Editing a minibinder against a polymerase nucleotidyl transferase domain

This site posed a problem of mixed chemistry. A target helix offered aliphatic and aromatic side chains to cover, while the loops and strand around it presented polar backbone and scattered charges, groups that are costly to take out of water unless they find a partner. The target was a polymerase nucleotidyl transferase domain-containing protein from the Terrabacteria group, and the binder was a 92-residue minibinder. All structures and outcomes described here were computed, not measured.

Target sequence: MDPIVGDRLEEVAALCRAANIRRLDLFGSAALGTVDPETSDLDYVVDLGEYEPGVAMRYLRFAEALGTLFGRAVDLGTVPSIKDPTFKAEVDRTSRRIFGEQ

Starting binder: QSFFLDLSEINPDQVDKIADVLEEILEDLLEKTEGEEQIEHIEDQLDVVRRIKKGEVSSHVALEMVIFEIIEETGDDEVFEEIDKRIKEILQ

A model of the two together, with the target as the first chain:
Amino acid sequence: MDPIVGDRLEEVAALCRAANIRRLDLFGSAALGTVDPETSDLDYVVDLGEYEPGVAMRYLRFAEALGTLFGRAVDLGTVPSIKDPTFKAEVDRTSRRIFGEQ
Amino acid sequence: QSFFLDLSEINPDQVDKIADVLEEILEDLLEKTEGEEQIEHIEDQLDVVRRIKKGEVSSHVALEMVIFEIIEETGDDEVFEEIDKRIKEILQ
């Protein structure tokens, strides 16, 4: 895991608790420790739990909070948005749970 | 199931155009909606769409969530068909 994320895991956990996040995974370059400090986005998959009214605002505010915390663009996917089996296998291979239960 | 299109490959111009469609639909729904709680909810959905348009969060996922909410909450086949048609035209 790249130190840019690894050094801030408690701050990420606080954001997840505030947003009622069930689980959060890191994947891609940040999970592999290959972040380009100048250009790389941080790649996450979030499990928001049940989709109740207001889920779009909850997602947006959480994405904004992560971007503010890291001072860079974040790519925040959801569990349902991972549809391609080949892409899903790549996420599973590189992903690291950073908040919530396995 | 709920989504008629995969928006994962849309570009920034398509994001803006889809957000414009959703804003128009939400403004029309707001005009017809009674009840403080329902009005407040639609105003929140409009705020999401407007933040996407301002580039504050550029994500196809937020657009998909707003589409999901509109379709599920209205339960109106005509609203669904309008969204589906207009978004498919943008994606061409």

In the starting model, the binder's second helix laid D47, V48 and R51 across a patch formed by target A56, M57 and L60. Its third helix gathered S59, V61, A62 and M65 around target Y59, while binder F68 and E69 met the stretch from target Y51 to A56. Each trial was built on, and compared with, the best design so far, called the parent. Edits always refer to binder positions.

Trial 1. Where S58N was made, predicted affinity was about preserved. Binder S58, in the loop before the third helix, had no steady partner, whereas the longer asparagine formed a hydrogen bond with target D75. An exposed bond of this kind may do little more than replace bonds to water. The parent was kept.

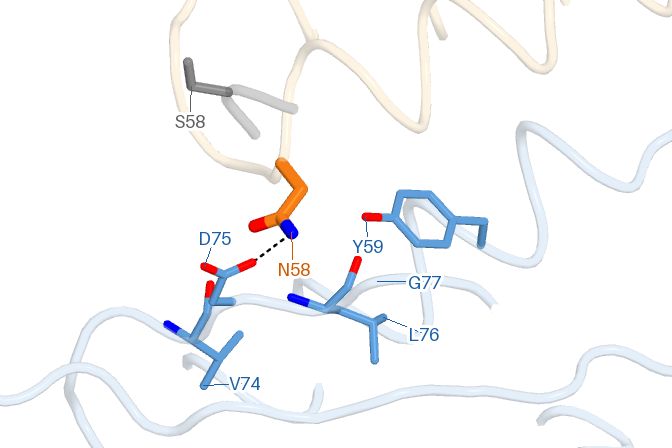
S58N near target Y59, D75 and L76, with the old binder laid onto the new pose, the old side chain gray, the new one orange and target residues blue. The close-ups each come from a single predicted structure, whose polar contacts are dashed; the text follows the consensus of the predictions, so the two can differ.

Trial 2. The pair V57S+S59I seemed to hurt modelled binding. Binder loop residue V57 had rested against target L60 and E64, and serine traded this for a hydrogen bond to the backbone of target V74. In the third helix, binder S59 had touched and hydrogen-bonded to target Y59, while isoleucine leaned on target L60 instead. Either exchange could have caused the decline, and neither edit was carried forward.

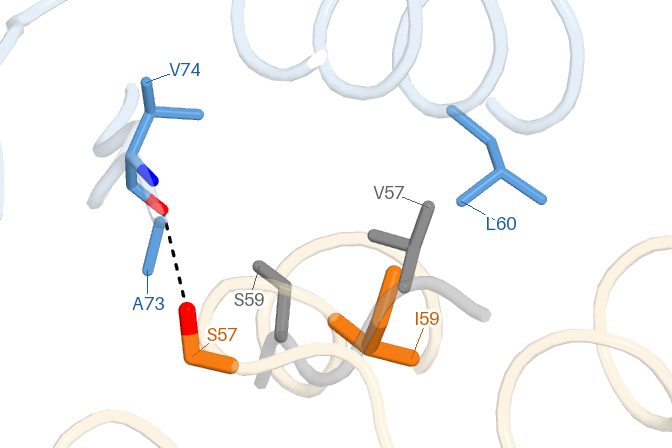
V57S+S59I beside target L60, A73 and V74, with the old binder overlaid on the new pose.

Trial 3. If D6N+E69K went ahead, the prediction was that the parent would be by far the better binder. Binder loop residue D6 had only grazed target K83, while E69, in the third helix, had hydrogen-bonded to the backbone of target G54, V55 and A56. The variant could not be placed reliably on the target. Reversing the charge at binder position 69 was a plausible cause, but it was not tested alone. The parent stayed.

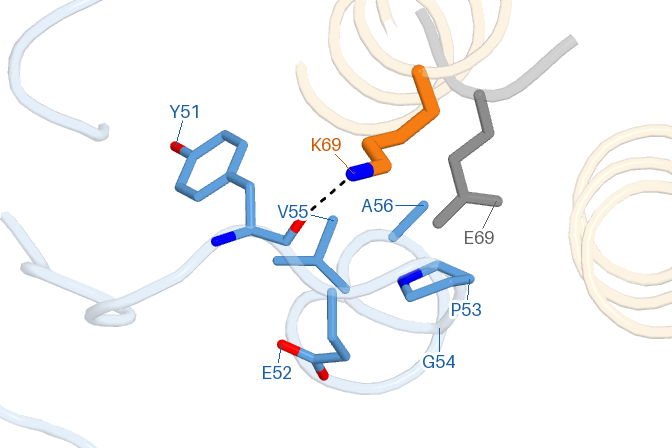
E69K with the target segment from Y51 to A56.

Trial 4. The predicted effect of E69D on affinity was beneficial. Aspartate kept the hydrogen bonds to the backbone of target G54, V55 and A56, and nestled against target P53 and G54 in place of V55. Here a target loop runs into the start of a helix, where free backbone NH groups typically welcome a carboxylate, and the shorter side chain may have allowed a closer fit. Binder D6 gained a salt bridge to target K83, and binder M65 and F68 reached target V55 and E52, respectively. Some contacts lapsed, including the hydrogen bond from binder S59 to target Y59. This variant became the parent.

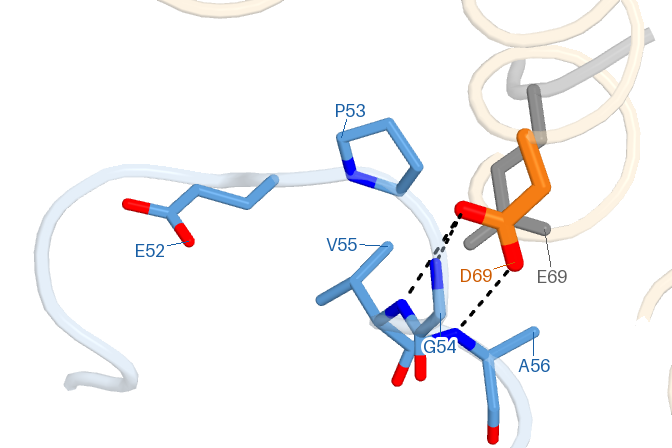
E69D with target P53, G54, V55 and A56.

Trial 5. The Q1S+S58N variant showed better computed binding. Neither residue at the binder's N-terminus made lasting contact with the target. Binder S58 had brushed target Y59, and asparagine again hydrogen-bonded to target D75. Because S58N alone had been neutral on the earlier parent, the gain could have come from the new background, from Q1S or from the combination. Both edits were carried forward.

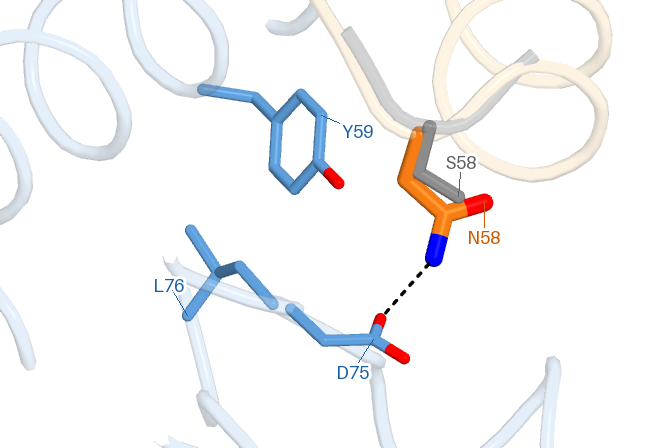
S58N with target Y59, D75 and L76.

Trial 6. D44Y greatly weakened predicted binding. Binder D44, in the second helix, had lain against target M57. Tyrosine kept that contact and added a hydrogen bond to the same residue's backbone, but binder D47 lost target M57, binder N58 lost target D75, and binder D6 lost target K83. The bulky ring probably shifted the binder at the expense of distant contacts. The edit was dropped.

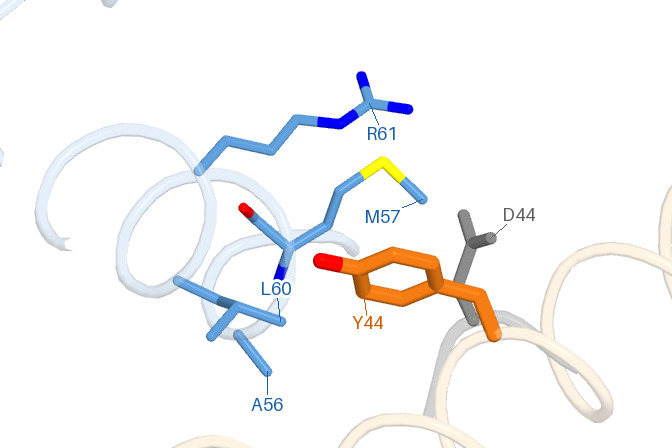
D44Y with target A56, M57, L60 and R61.

Trial 7. Where D69N was made, modelled affinity fell steeply. Asparagine still touched target P53, but the hydrogen bonds to the backbone of target G54, V55 and A56 disappeared, and neighbouring binder F68 came away from target E52 and V55. Since the amide is nearly the same size as the carboxylate, the result pointed to charge and hydrogen-bond acceptance as the properties that mattered. The parent kept D69.

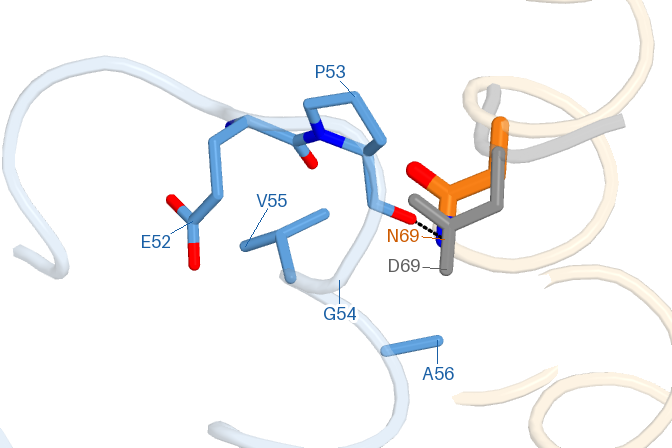
D69N with the target segment from E52 to A56.

Trial 8. F4V seemed not to matter for predicted binding. This position lay in a loop near the binder's N-terminus, and neither phenylalanine nor valine engaged the target consistently, so the smaller side chain presumably took nothing from the interface. The parent was unchanged.

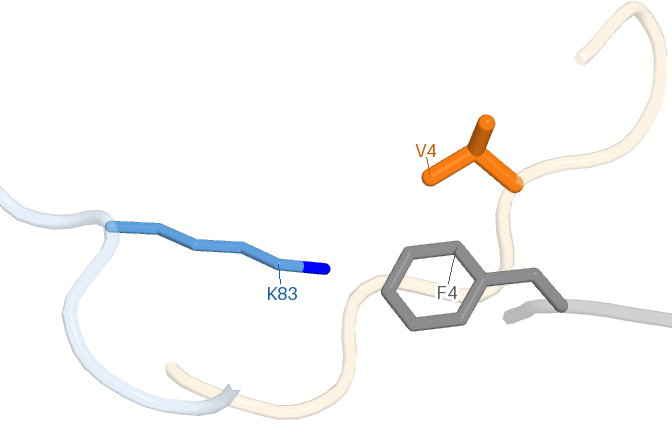
F4V and target K83, with the old binder superimposed on the new pose.

Trial 9. If H60S went ahead, the parent was expected to be roughly matched as a binder. Binder H60, in the third helix, had made only glancing contact with target S81, and serine found no regular partner. The imidazole ring apparently contributed little at this edge of the site. The edit was not retained.

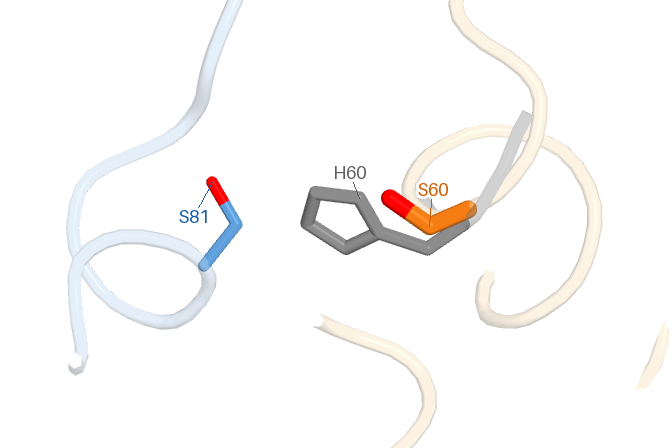
H60S with target S81.

Trial 10. The computed effect of V48W+H60S on affinity was strongly detrimental. Binder V48, in the second helix, had fitted against target A56, M57 and L60. Tryptophan lost target A56 and spread toward R61 and E64, while binder D47 and R51 lost their packing against target M57 and L60, respectively. Binder S60 again had no partner. As H60S alone had been neutral on this parent, the likely cause was an indole too large for the space valine occupied. The parent stood.

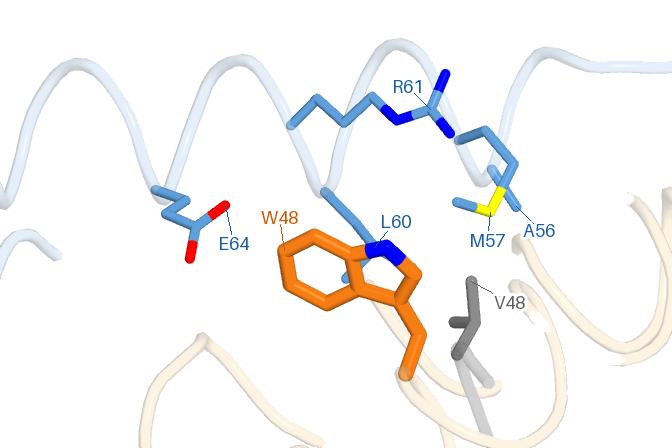
V48W with target A56, M57, L60, R61 and E64.

Trial 11. The M65L variant showed better predicted binding. From the third helix, binder M65 had reached target L48, Y51, V55, A56 and Y59. Leucine held all of these except L48, while the salt bridge from binder D6 to target K83 and the contact of binder E73 with target P53 were lost. The contacts alone did not explain the gain, though leucine has less flexibility to give up on entering a hydrophobic pocket. This design became the parent.

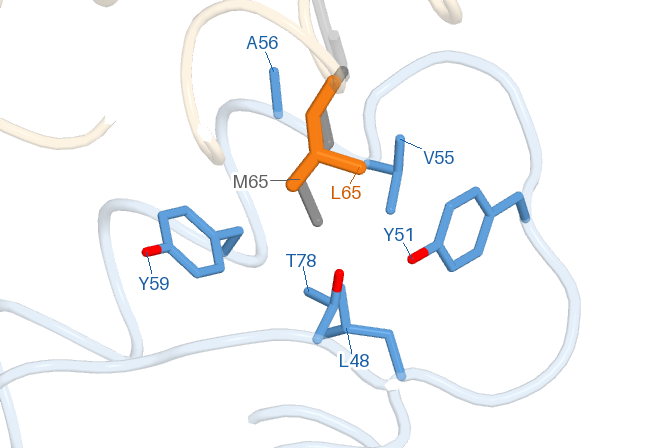
M65L among target L48, Y51, V55, A56 and Y59.

Trial 12. F68M weakened binding in the model. The ring of binder F68, in the third helix, had covered target Y51, E52 and V55, whereas methionine reached only Y51. Binder H41 picked up target P53, but binder D69 lost it, and binder V48 slipped off target L60. A broad, rigid ring appeared to suit this surface better than a narrow, flexible chain. F68 was kept.

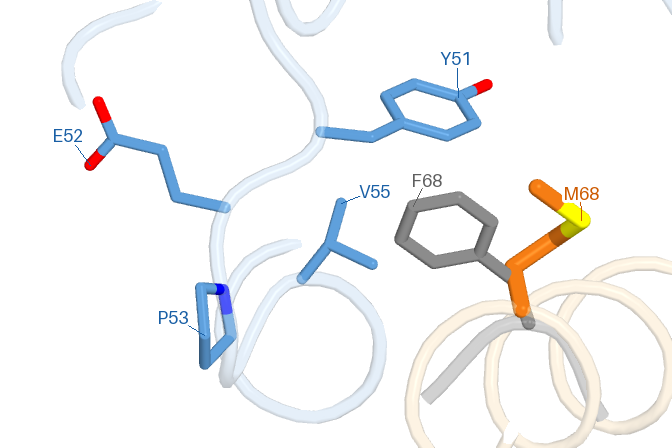
F68M with target Y51, E52, P53 and V55.

Trial 13. Where E56K+V61Y was made, computed affinity stayed about level. Binder loop position 56 had no stable target contact with either charge. In the third helix, binder V61 had touched target Y59, and tyrosine extended this to target L76, G77 and S81. Binder N58 also gained hydrogen bonds to the backbone of target V74 and L76. The wider footprint brought no net benefit, for reasons the contacts did not reveal, and the parent remained.

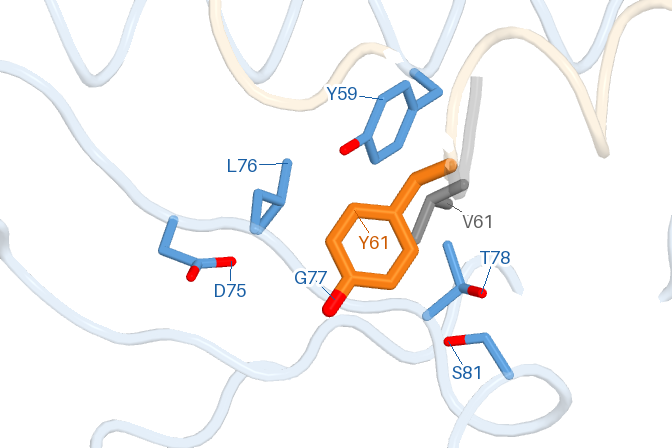
V61Y with target Y59, L76, G77 and S81.

Trial 14. V61H seemed to hurt predicted binding. Histidine preserved valine's contact with target Y59, reached target G77 and hydrogen-bonded to target S81. Size alone was an unconvincing explanation, since the larger tyrosine had been tolerated alongside E56K. Partly burying the polar imidazole may have cost more than its hydrogen bond returned. The edit was set aside.

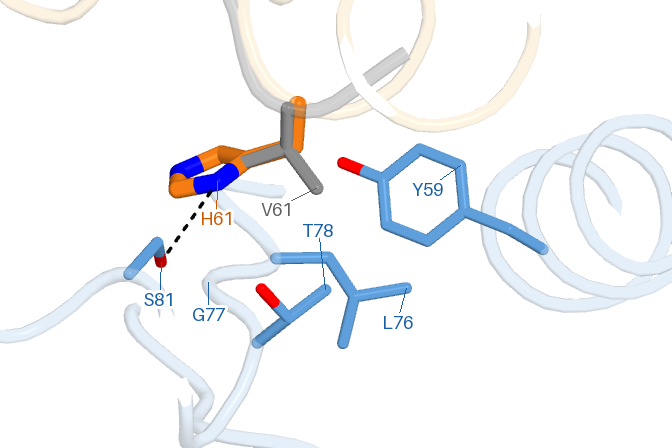
V61H with target Y59, G77, T78 and S81.

Trial 15. If R51K+H60Q went ahead, the parent was predicted to be outperformed. In the binder's second helix, lysine did what arginine had done, lying along target L60 and forming a salt bridge with target E64. Binder Q60 turned histidine's faint contact with target S81 into a hydrogen bond to its backbone. Binder V61 gained target G77, while binder D47 and A62 loosened from target M57 and Y59, respectively. The new hydrogen bond was a possible explanation, but neither edit was tested alone. Both entered the parent.

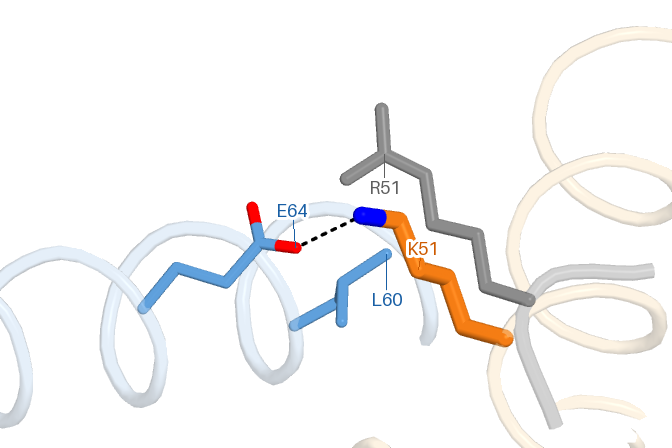
R51K with target L60 and E64.

Trial 16. The modelled effect of D69H on affinity was severely detrimental. Histidine stayed against target P53 but made none of aspartate's hydrogen bonds to the backbone of target G54, V55 and A56. The binder's second helix also changed partners, with H41 and Q45 meeting target P53 as binder D44 left target M57. A larger, mostly neutral ring was apparently no substitute for the carboxylate. The parent was retained.

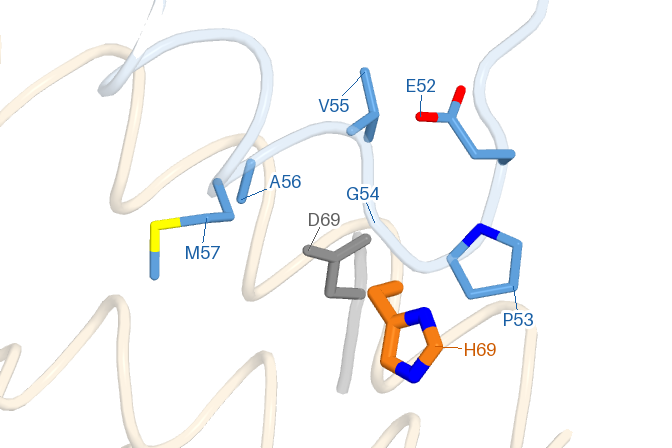
D69H with the target segment from E52 to M57.

Trial 17. The D69N variant, now built on the updated parent, showed much poorer predicted binding. This time asparagine did form hydrogen bonds, to the backbone of target E52, P53 and A56, but those to target G54 and V55 were missing, and binder F68 again lost target E52. Together with trial 7, this suggested that neutral hydrogen bonds could not replace a negative charge seated at the start of the target helix. D69 stayed.

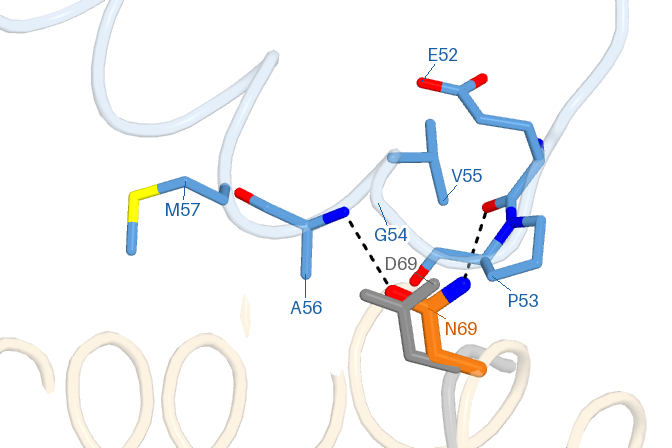
D69N with target E52, P53, G54, V55 and A56.

Trial 18. D47E had no appreciable effect on computed binding. Binder D47, in the second helix, had only skimmed target M57, and the extra methylene of glutamate let it settle against that residue. A like-charge approach between binder E9 and target D84 also disappeared. Both changes may have been too peripheral to matter, and the parent was kept.

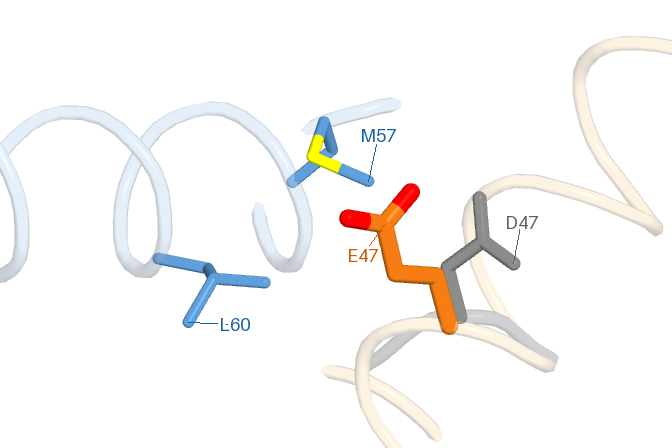
D47E with target M57 and L60.

Trial 19. Where V57I+V61H was made, predicted affinity dropped sharply. Binder loop residue V57 had spanned target Y59 and L60, but isoleucine touched only L60. Binder H61 kept valine's contacts with target Y59 and G77, lost target T78 and hydrogen-bonded to target S81, while binder Q60 lost its own bond to that residue's backbone. Histidine may have displaced its neighbour. V61H had already scored against an earlier parent as a loss, but the share due to V57I remained unknown. Neither edit was kept.

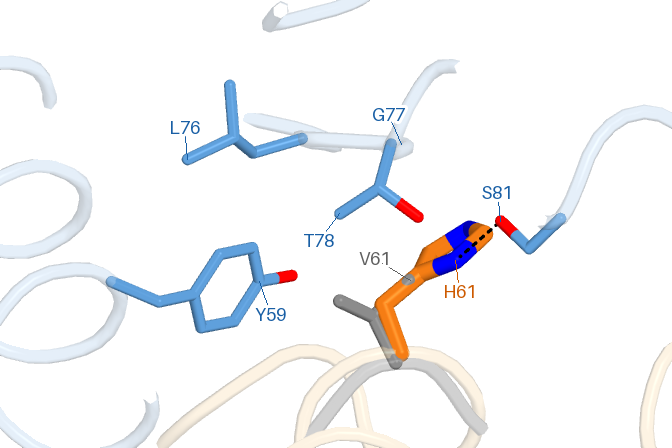
V61H with target Y59, L76, G77, T78 and S81.

The best design overall came from trial 15 and carried Q1S+R51K+S58N+H60Q+M65L+E69D. It was predicted to bind far better than the starting design, and its interface was modelled with confidence.

Final binder: SSFFLDLSEINPDQVDKIADVLEEILEDLLEKTEGEEQIEHIEDQLDVVRKIKKGEVNSQVALELVIFDIIEETGDDEVFEEIDKRIKEILQ

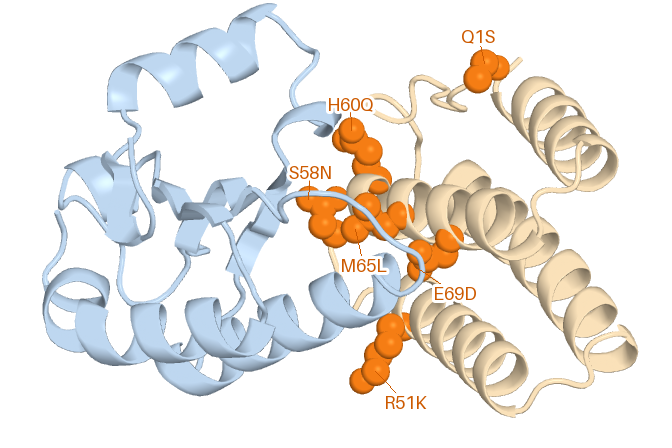
The whole final complex, with the target pale blue, the binder pale orange and the side chains that differ from the start shown as orange spheres.

The predictions most clearly favored a short carboxylate at binder position 69, facing the backbone of target G54, V55 and A56. Aspartate did better than glutamate, while asparagine, histidine and a pair of edits that included lysine all did far worse. Beside this anchor, they favored leucine at binder position 65, among target Y51, V55, A56 and Y59, and an aromatic ring at binder position 68, over target Y51, E52 and V55.

Compact valines at binder positions 48, 57 and 61 covered the nonpolar surface around target M57, Y59 and L60. At the rim, the favored design paired binder K51 with target E64, binder N58 with target D75, and binder Q60 with the backbone of target S81, although each was adopted as part of a double edit and none was shown to help alone.

The predictions argued against losing the charge at binder position 69, placing bulky aromatics at 44 or 48, putting histidine at 61, and the paired edits that replaced V57. Added contacts were often neutral or came with losses elsewhere, so the models favored side chains that fitted their space and left the carboxylate anchor and the hydrophobic patch undisturbed.